# Designing an antibody Fv against a HIT family protein

The target is a HIT family protein from Candidatus Bathyarchaeota archaeon.

Target sequence: MKEACFMTGQCTFCRLAKKEAPASYIYEDKEVAAFLDMKPINEGHTLVIPKNHYENIYEIPEEEVAHLFRIVKKVTYAVKKGVNAEGISIIQNNERAAGQVVFHLHVHIIPRFWKPKSCRPREICESSELDTVAAKIRQFV

Starting Fv, with heavy (HC) and light (LC) chains each numbered sequentially: VH: EVQLQQSGAELVRPGALVKLSCKASGFTFTRLLIHWVKQRPEQGLEWIGWILPRNGDTIYDPRFRGKASITADTSSNTAYLQLSSLTSEDAAVYYCATLLYTYGGRFEYWGQGTTLTVSA VL: DIQMTQSPSSLFASLGGKVTITCKASQDVSNILAWFQHKPGKGPRLLIHYVDKLQPGIPSRFSGSGSGRDYSFSISNLEPEDIATYYCLQEFRGFTFGGGTKLEIK

Folding the sequences together gives this model.
């Protein structure tokens, strides 16, 4: 029996999609949500997820993954402009061997800078900081 | 419980400058996000801007650029709203508030308001 | 700038009745929309965030709905304490209050 089906109610990203956990949201529609990572690599590190629970790219229907990446493109522009990123990495990992640790499909949009920002990488950021960054990004969505 | 204590009522002349204060207690000041809101009876509520006290970052509504200046003093746990070149249109009640996203709700506290009167 | 058009500007209703207030945004606000109650002599009070999520302690007779540009707020089983001015607030791009709706109960 696959673990993912029985853990959807405990999945952090499913809870975020249902507004049952805190997040600094950037974009939302019927199928997709985008919000800031609480442990960002760099300021503006954003996650884009399908609202329906799919573990990885193999499980998501073609039409839903197409829409997901349309939104990834839109949000990438907004993130780049909102934090004045000098580059953007887009990463989507599938399975543990590729570095996936949360088994709800998610796309990382990671701002890159020649000189790191003052935010301490991979530490939990305060809600007040995340809210201000999300507001800057939403200006360009 | 967070408290936002605002300074008392102000009576000022047209063209003058005023600085309103909002002192926070009951929570770590640098973890707050402080908003200022203007309220006039016939124009309703208007958002002025916010400040992140941790680093002093501000964002203003375009209608208040050049009119309002928001600052914070982390040593006194106090945020300030400075209004310049006062006119009768600046006469209002001014609120400070903190609004953050949290689990199951939104972290929300308001000051009691400060009445500003501008008299010729 | 995002404009919020709130309707109606005032309402008269009966105790126990139901009212509905609407806000239309000038552009899609991605459900980052809240509803506030404001009574004279007090600061505003947040009732609903994210369109339809009630704040803790807010009675279930308050409700919200909508998406995109079009949002609604309703109060059922009206009580005398509901006399107030109500505002929508979009937080998607900047912060914009609707013009407000003054509710009076007869």
């Amino acid at each position: 029996m696959k673990e993912a089906c029985f853990m959807t109610g405990q999945c952090t990203f499913c809870r975020l999609a249902k507004k049952e956990a805190p997040a600094s949201y950037i974009y939302e529609d019927k199928e997709v949500a985008a919000f800031l990572d609480m442990k960002p690599i760099n300021e503006g590190h954003t996650l884009v997820i399908p609202k329906n629970h799919y573990e990885n790219i193999y499980e998501i229907p073609e039409e839903e993954v197409a829409h997901l990446f349309r939104i990834v493109k839109k949000v990438t522009y907004a993130v780049k402009k909102g934090v004045n990123a000098e580059g953007i990495s887009i990463i989507q990992n599938n399975e543990r061997a590729a570095g996936q640790v949360v088994f709800h499909l998610h796309v990382h949009i990671i701002p890159r800078f020649w000189k790191p920002k003052s935010c301490r990488p991979r530490e939990i950021c305060e809600s007040s900081e995340l809210d201000t960054v999300a507001a800057k990004i939403r200006q360009f969505v | 419980e967070v408290q936002l204590q605002q300074s008392g009522a102000e009576l000022v002349r047209p063209g003058a400058l005023v600085k309103l204060s909002c002192k926070a207690s009951g929570f770590t000041f640098t973890r707050l996000l402080i908003h200022w809101v203007k309220q006039r009876p016939e124009q309703g509520l208007e958002w002025i801007g916010w400040i992140l006290p941790r680093n002093g970052d501000t964002i203003y509504d375009p209608r208040f650029r050049g009119k309002a200046s928001i600052t914070a003093d982390t040593s006194s746990n106090t945020a300030y709203l400075q209004l310049s070149s006062l006119t009768s249109e600046d006469a209002a009640v001014y609120y400070c508030a903190t609004l953050l996203y949290t689990y199951g709700g939104r972290f929300e506290y308001w000051g009691q308001g400060t009445t500003l009167t501008v008299s010729a | 700038d995002i404009q919020m058009t709130q309707s109606p500007s005032s309402l008269f209703a009966s105790l126990g009745g139901k009212v509905t207030i609407t806000c239309k945004a000038s552009q899609d606000v991605s459900n980052i929309l809240a509803w506030f109650q404001h009574k004279p002599g007090k600061g505003p009070r947040l009732l609903i965030h994210y369109v339809d999520k009630l704040q803790p302690g807010i009675p279930s007779r308050f409700s919200g709905s909508g998406s995109g540009r079009d949002y609604s707020f309703s109060i059922s089983n009206l009580e005398p304490e509901d006399i107030a001015t109500y505002y929508c607030l979009q937080e998607f791009r900047g912060f914009t209050f609707g013009g407000g709706t003054k509710l009076e109960i007869k």

All structures and binding effects described here are predicted by computation, not measured.

## Round 1: HC L32D/L52Q

Q: What happens when leucines in CDR-H1 and CDR-H2 turn polar?

A: Predicted affinity is lower than for the starting design, which remains the current lead. HC L52 rests against target S128 and E129, while HC L32 only grazes S128. The variant has no reliable pose, so the cause is unclear.

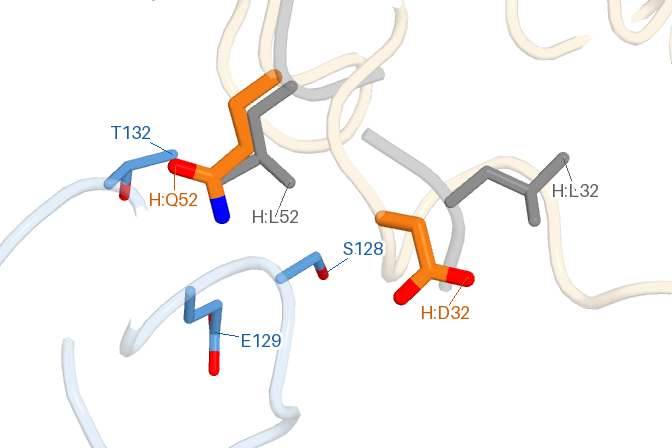
HC L32D/L52Q overlaid on the earlier pose, with old side chains gray, new ones orange, and target S128, E129 and T132 blue. Dashes in these pictures mark polar contacts in a single prediction; some don't hold up in repeat predictions, and the text doesn't count them.

## Round 2: HC R54Y / LC Y50I

Q: How does tyrosine in CDR-H2 fare alongside isoleucine in CDR-L2?

A: The pair comes out behind in the prediction. HC R54 forms a salt bridge with target E129, and LC Y50 lies against target K19 and Y25 while hydrogen-bonding to the A23 backbone. The new pose is uncertain, but losing either the charge or the phenol ring could matter.

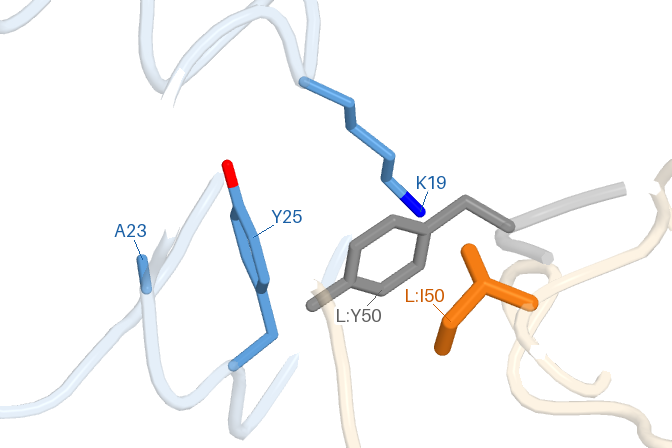
LC Y50I with target K19, A23 and Y25.

## Round 3: HC T102Y / LC R93I

Q: What follows from tyrosine in CDR-H3 and isoleucine in CDR-L3?

A: This is a poorer predicted binder, with no dependable pose. HC T102 merely brushes target P22, whereas LC R93 hydrogen-bonds to the target backbone at R138, Q139 and V141. An isoleucine side chain cannot donate those bonds, which may contribute.

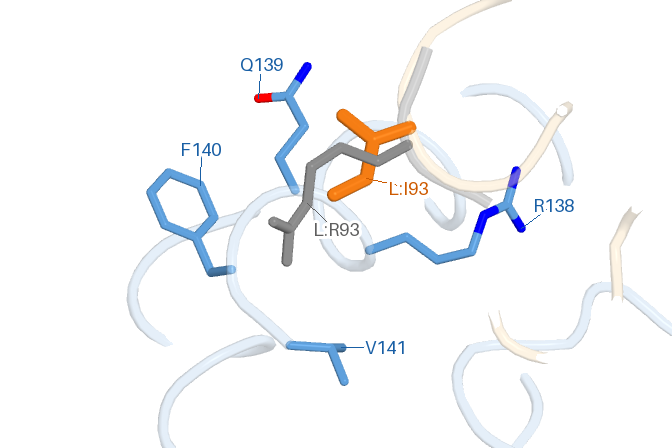
LC R93I with target R138, Q139, F140 and V141.

## Round 4: HC Y101R/Y103E

Q: What if two CDR-H3 tyrosines become oppositely charged residues?

A: Predicted affinity is higher, and this becomes the current lead. HC Y101 made a backbone hydrogen bond to target D131. Arginine instead forms a salt bridge with D131 and hydrogen-bonds to target S24 and the A23 backbone. HC E103 turns a hydrogen bond with target R15 into a salt bridge and still touches P22. Each new charge meets its opposite, a likely source of the gain.

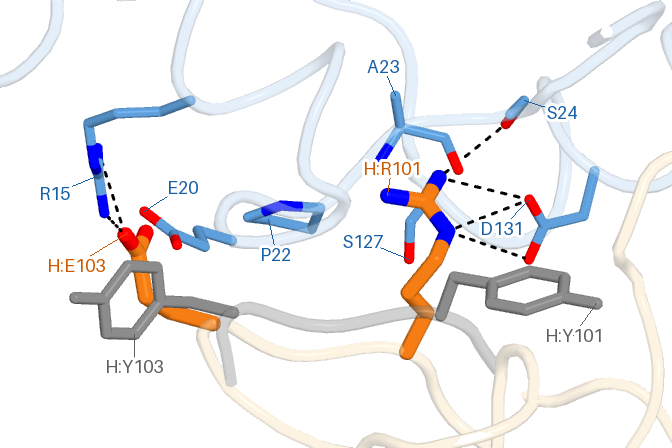
HC Y101R/Y103E with target R15, P22, A23, S24 and D131.

## Round 5: HC L52Q / LC F95W

Q: How does glutamine in CDR-H2 do with tryptophan in CDR-L3?

A: The pair is predicted to boost binding and is carried forward. The pose shifts: HC L52 lay against target S128 and E129, but glutamine meets T132 and hydrogen-bonds to K136, as leucine's side chain cannot. HC R31 also gains a salt bridge to target E129, while HC R101 loses its bond to A23. Neither residue at LC 95 makes lasting target contact, so any effect there is presumably indirect.

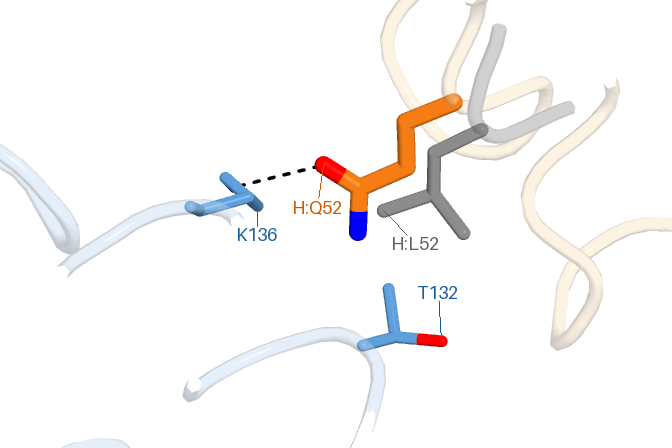
HC L52Q with target T132 and K136, the old binder overlaid on the new pose.

## Round 6: HC T102Q / LC F92E

Q: What comes of glutamine in CDR-H3 and glutamate in CDR-L3?

A: Predicted affinity is far lower, and the pose is unresolved. HC T102 scarcely reaches target S127, but LC F92 nestles against target R138 and V141. Glutamate may replace that ring poorly, despite the nearby arginine.

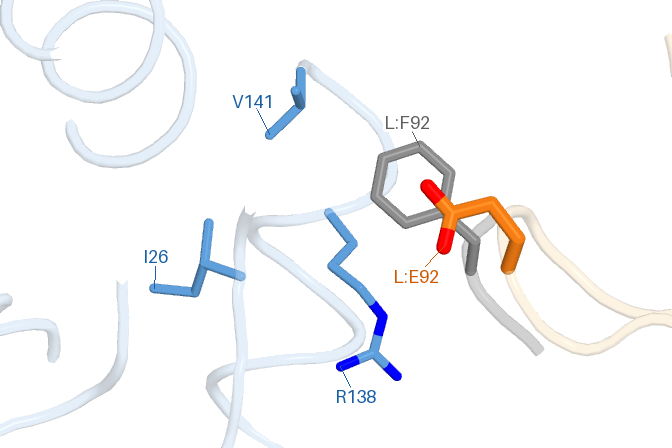
LC F92E with target I26, R138 and V141.

## Round 7: HC R54W/N55L

Q: What if CDR-H2 becomes more hydrophobic?

A: The variant comes out far behind in the prediction and cannot be placed reliably. In the current lead, HC R54 pairs with target E43, and HC N55 skims target K136. Losing the salt bridge is a plausible cost.

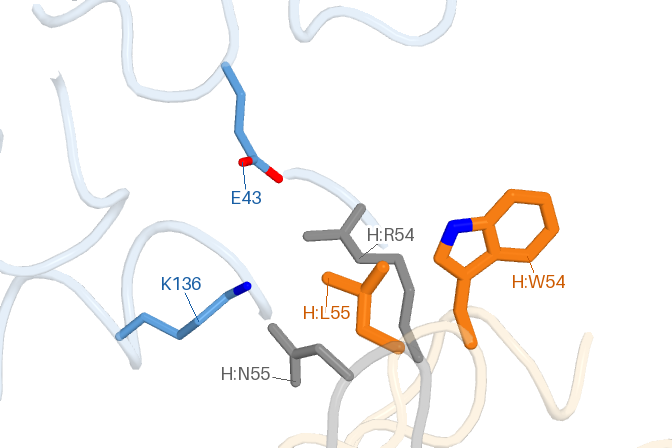
HC R54W/N55L with target E43 and K136.

## Round 8: HC L32D/F107Y

Q: How does aspartate in CDR-H1 fare with tyrosine in CDR-H3?

A: This is a better predicted binder and becomes the current lead. HC L32 had no stable target contact, whereas aspartate hydrogen-bonds to target S128, which may help. HC 107 makes no lasting contact before or after. Both changes from round 1 are now present, suggesting that their effect depends on the surrounding sequence and pose.

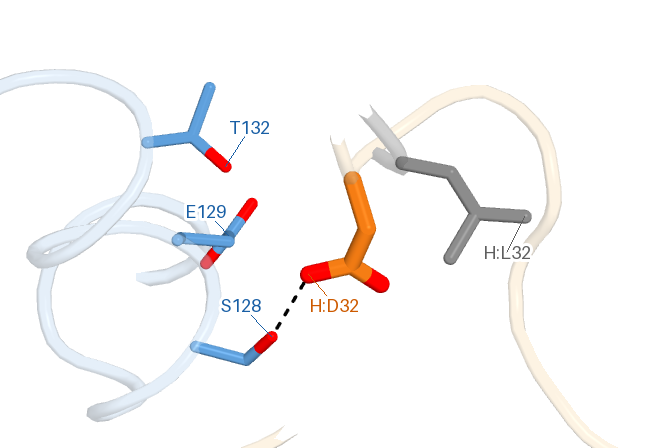
HC L32D with target S128, E129 and T132.

## Round 9: HC R101L / LC E91Y

Q: What do leucine in CDR-H3 and tyrosine in CDR-L3 bring?

A: They are computed to be strongly unfavorable, leaving no trustworthy pose. Leucine cannot keep the salt bridge from HC R101 to target D131, a likely penalty. LC E91 binds target R138 through its backbone, so that contact says little about side-chain preference.

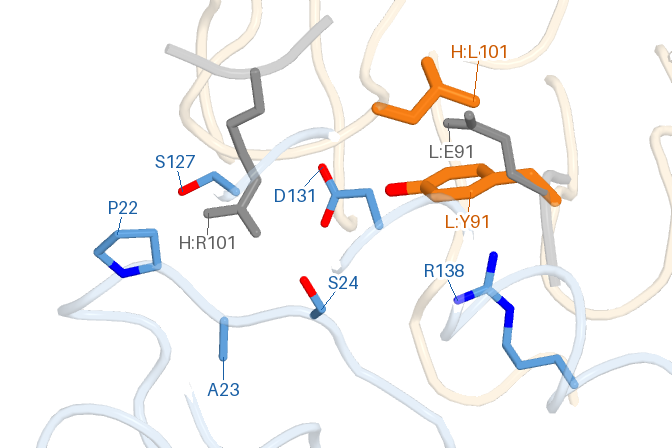
HC R101L / LC E91Y overlaid on the earlier pose, with target S127, D131 and R138.

## Round 10: HC L33P / LC Y50W

Q: What happens with proline in CDR-H1 and tryptophan in CDR-L2?

A: The pair is predicted to diminish binding sharply. HC L33 sits against target T132, and LC Y50 touches target K19 and Y25 while hydrogen-bonding to E28. Proline may distort the loop, and tryptophan lacks the hydroxyl, but there is no clear pose to support either explanation.

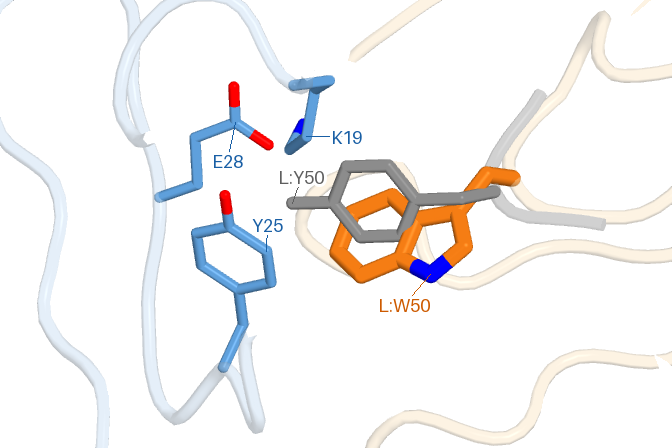
LC Y50W with target K19, Y25 and E28.

## Round 11: LC E91Q/G94L

Q: What if CDR-L3 trades an acid for an amide and glycine for leucine?

A: Predicted affinity is much lower, with the pose undetermined. LC E91 has its backbone bond to target R138, and LC G94 only grazes target Q139. These contacts do not explain the drop, though replacing glycine could strain the loop.

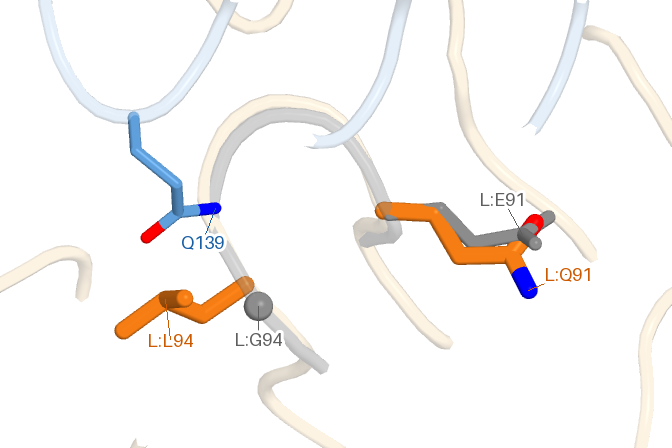
LC E91Q/G94L overlaid on the earlier pose, with target Q139.

## Round 12: HC E108L / LC R93K

Q: How does leucine in CDR-H3 do with lysine in CDR-L3?

A: The pair comes out ahead in the prediction and is kept. LC R93 by now just leans on target Q139, whereas lysine touches V141 and hydrogen-bonds to its backbone. HC Q52 and HC R54 gain bonds to target S128. HC R31 gains a backbone bond with target E129 but loses its salt bridge to E126. HC 108 has no stable contact either way, yet may contribute indirectly.

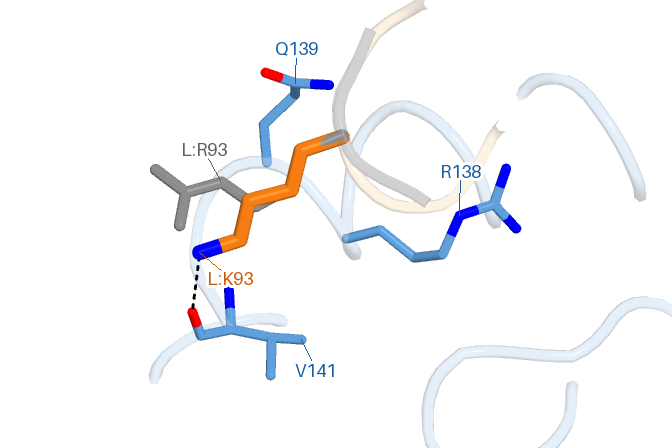
LC R93K with target R138, Q139 and V141.

## Round 13: HC D57I / LC G94R

Q: What follows when CDR-H2 loses an acid and CDR-L3 gains a base?

A: This is a much poorer predicted binder. Isoleucine gives up the salt bridge from HC D57 to target K136, probably at a cost, while LC R94, like glycine, hardly reaches target Q139. Bonds from HC R31 and LC Y50 to the target backbone also disappear.

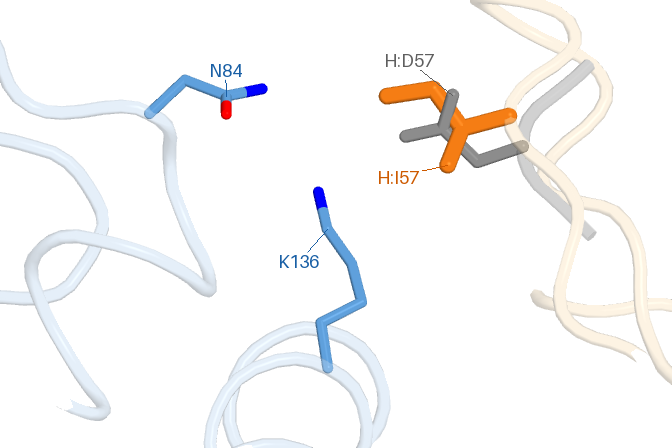
HC D57I with target N84 and K136.

## Round 14: HC R54E / LC F92L

Q: What does a charge reversal in CDR-H2 do alongside leucine in CDR-L3?

A: The combination is computed to be highly unfavorable. HC E54 loses arginine's links to target E43 and S128, possibly repelled by E43. LC L92 keeps the contacts with target R138 but lets go of V141. Either loss could matter.

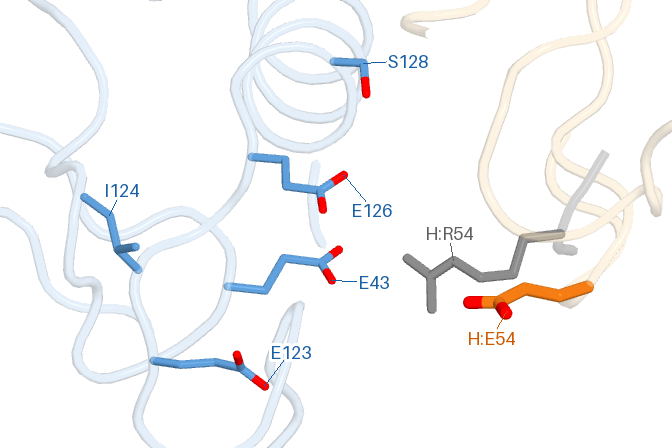
HC R54E with target E43, E123, E126 and S128.

## Round 15: HC T28P/R54F

Q: How does proline in CDR-H1 fare with phenylalanine in CDR-H2?

A: Predicted affinity is far lower, so the current lead stands. HC T28 only brushed target E126, and proline makes no lasting contact. HC F54 forfeits the bonds to target E43 and S128, and HC Q52 also loses its bond to S128. Bulk alone seems not to replace arginine.

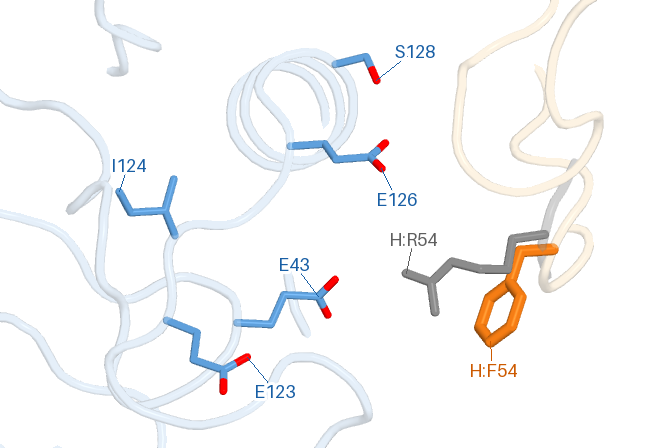
HC R54F with target E43, E123, E126 and S128.

## The final design

The best design comes from round 12 and is a far better predicted binder than the start, with a confidently modelled interface. It carries HC L32D/L52Q/Y101R/Y103E/F107Y/E108L and LC R93K/F95W.

Final sequence: VH: EVQLQQSGAELVRPGALVKLSCKASGFTFTRDLIHWVKQRPEQGLEWIGWIQPRNGDTIYDPRFRGKASITADTSSNTAYLQLSSLTSEDAAVYYCATLLRTEGGRYLYWGQGTTLTVSA VL: DIQMTQSPSSLFASLGGKVTITCKASQDVSNILAWFQHKPGKGPRLLIHYVDKLQPGIPSRFSGSGSGRDYSFSISNLEPEDIATYYCLQEFKGWTFGGGTKLEIK

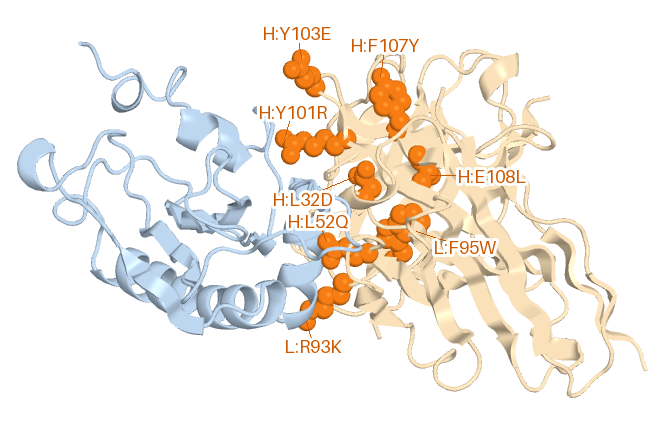
The final complex, with the target pale blue, the binder pale orange and changed side chains as orange spheres.

## What this target wants

Changes come in pairs throughout, so single-position preferences are inferences.

The predictions favor matched charges: arginines at HC 31, 54, 101 and 106 facing target E129, E43 and D131, and aspartate at HC 57 facing target K136. In the final context they also favor hydrogen-bonding side chains, with glutamine at HC 52 for target S128 and K136, lysine at LC 93 for the target V141 backbone, and possibly aspartate at HC 32.

For packing, they favor tyrosine at LC 50 against target K19 and Y25, phenylalanine at LC 92 against target R138 and V141, and leucine at HC 33 against target T132.

They disfavor aromatic or acidic residues at HC 54 and hydrophobic replacements for the salt bridges at HC 57 and 101. Every variant altering HC T102, LC E91 or LC G94 also comes out behind in the prediction, so a side chain with little target contact is not necessarily free to change.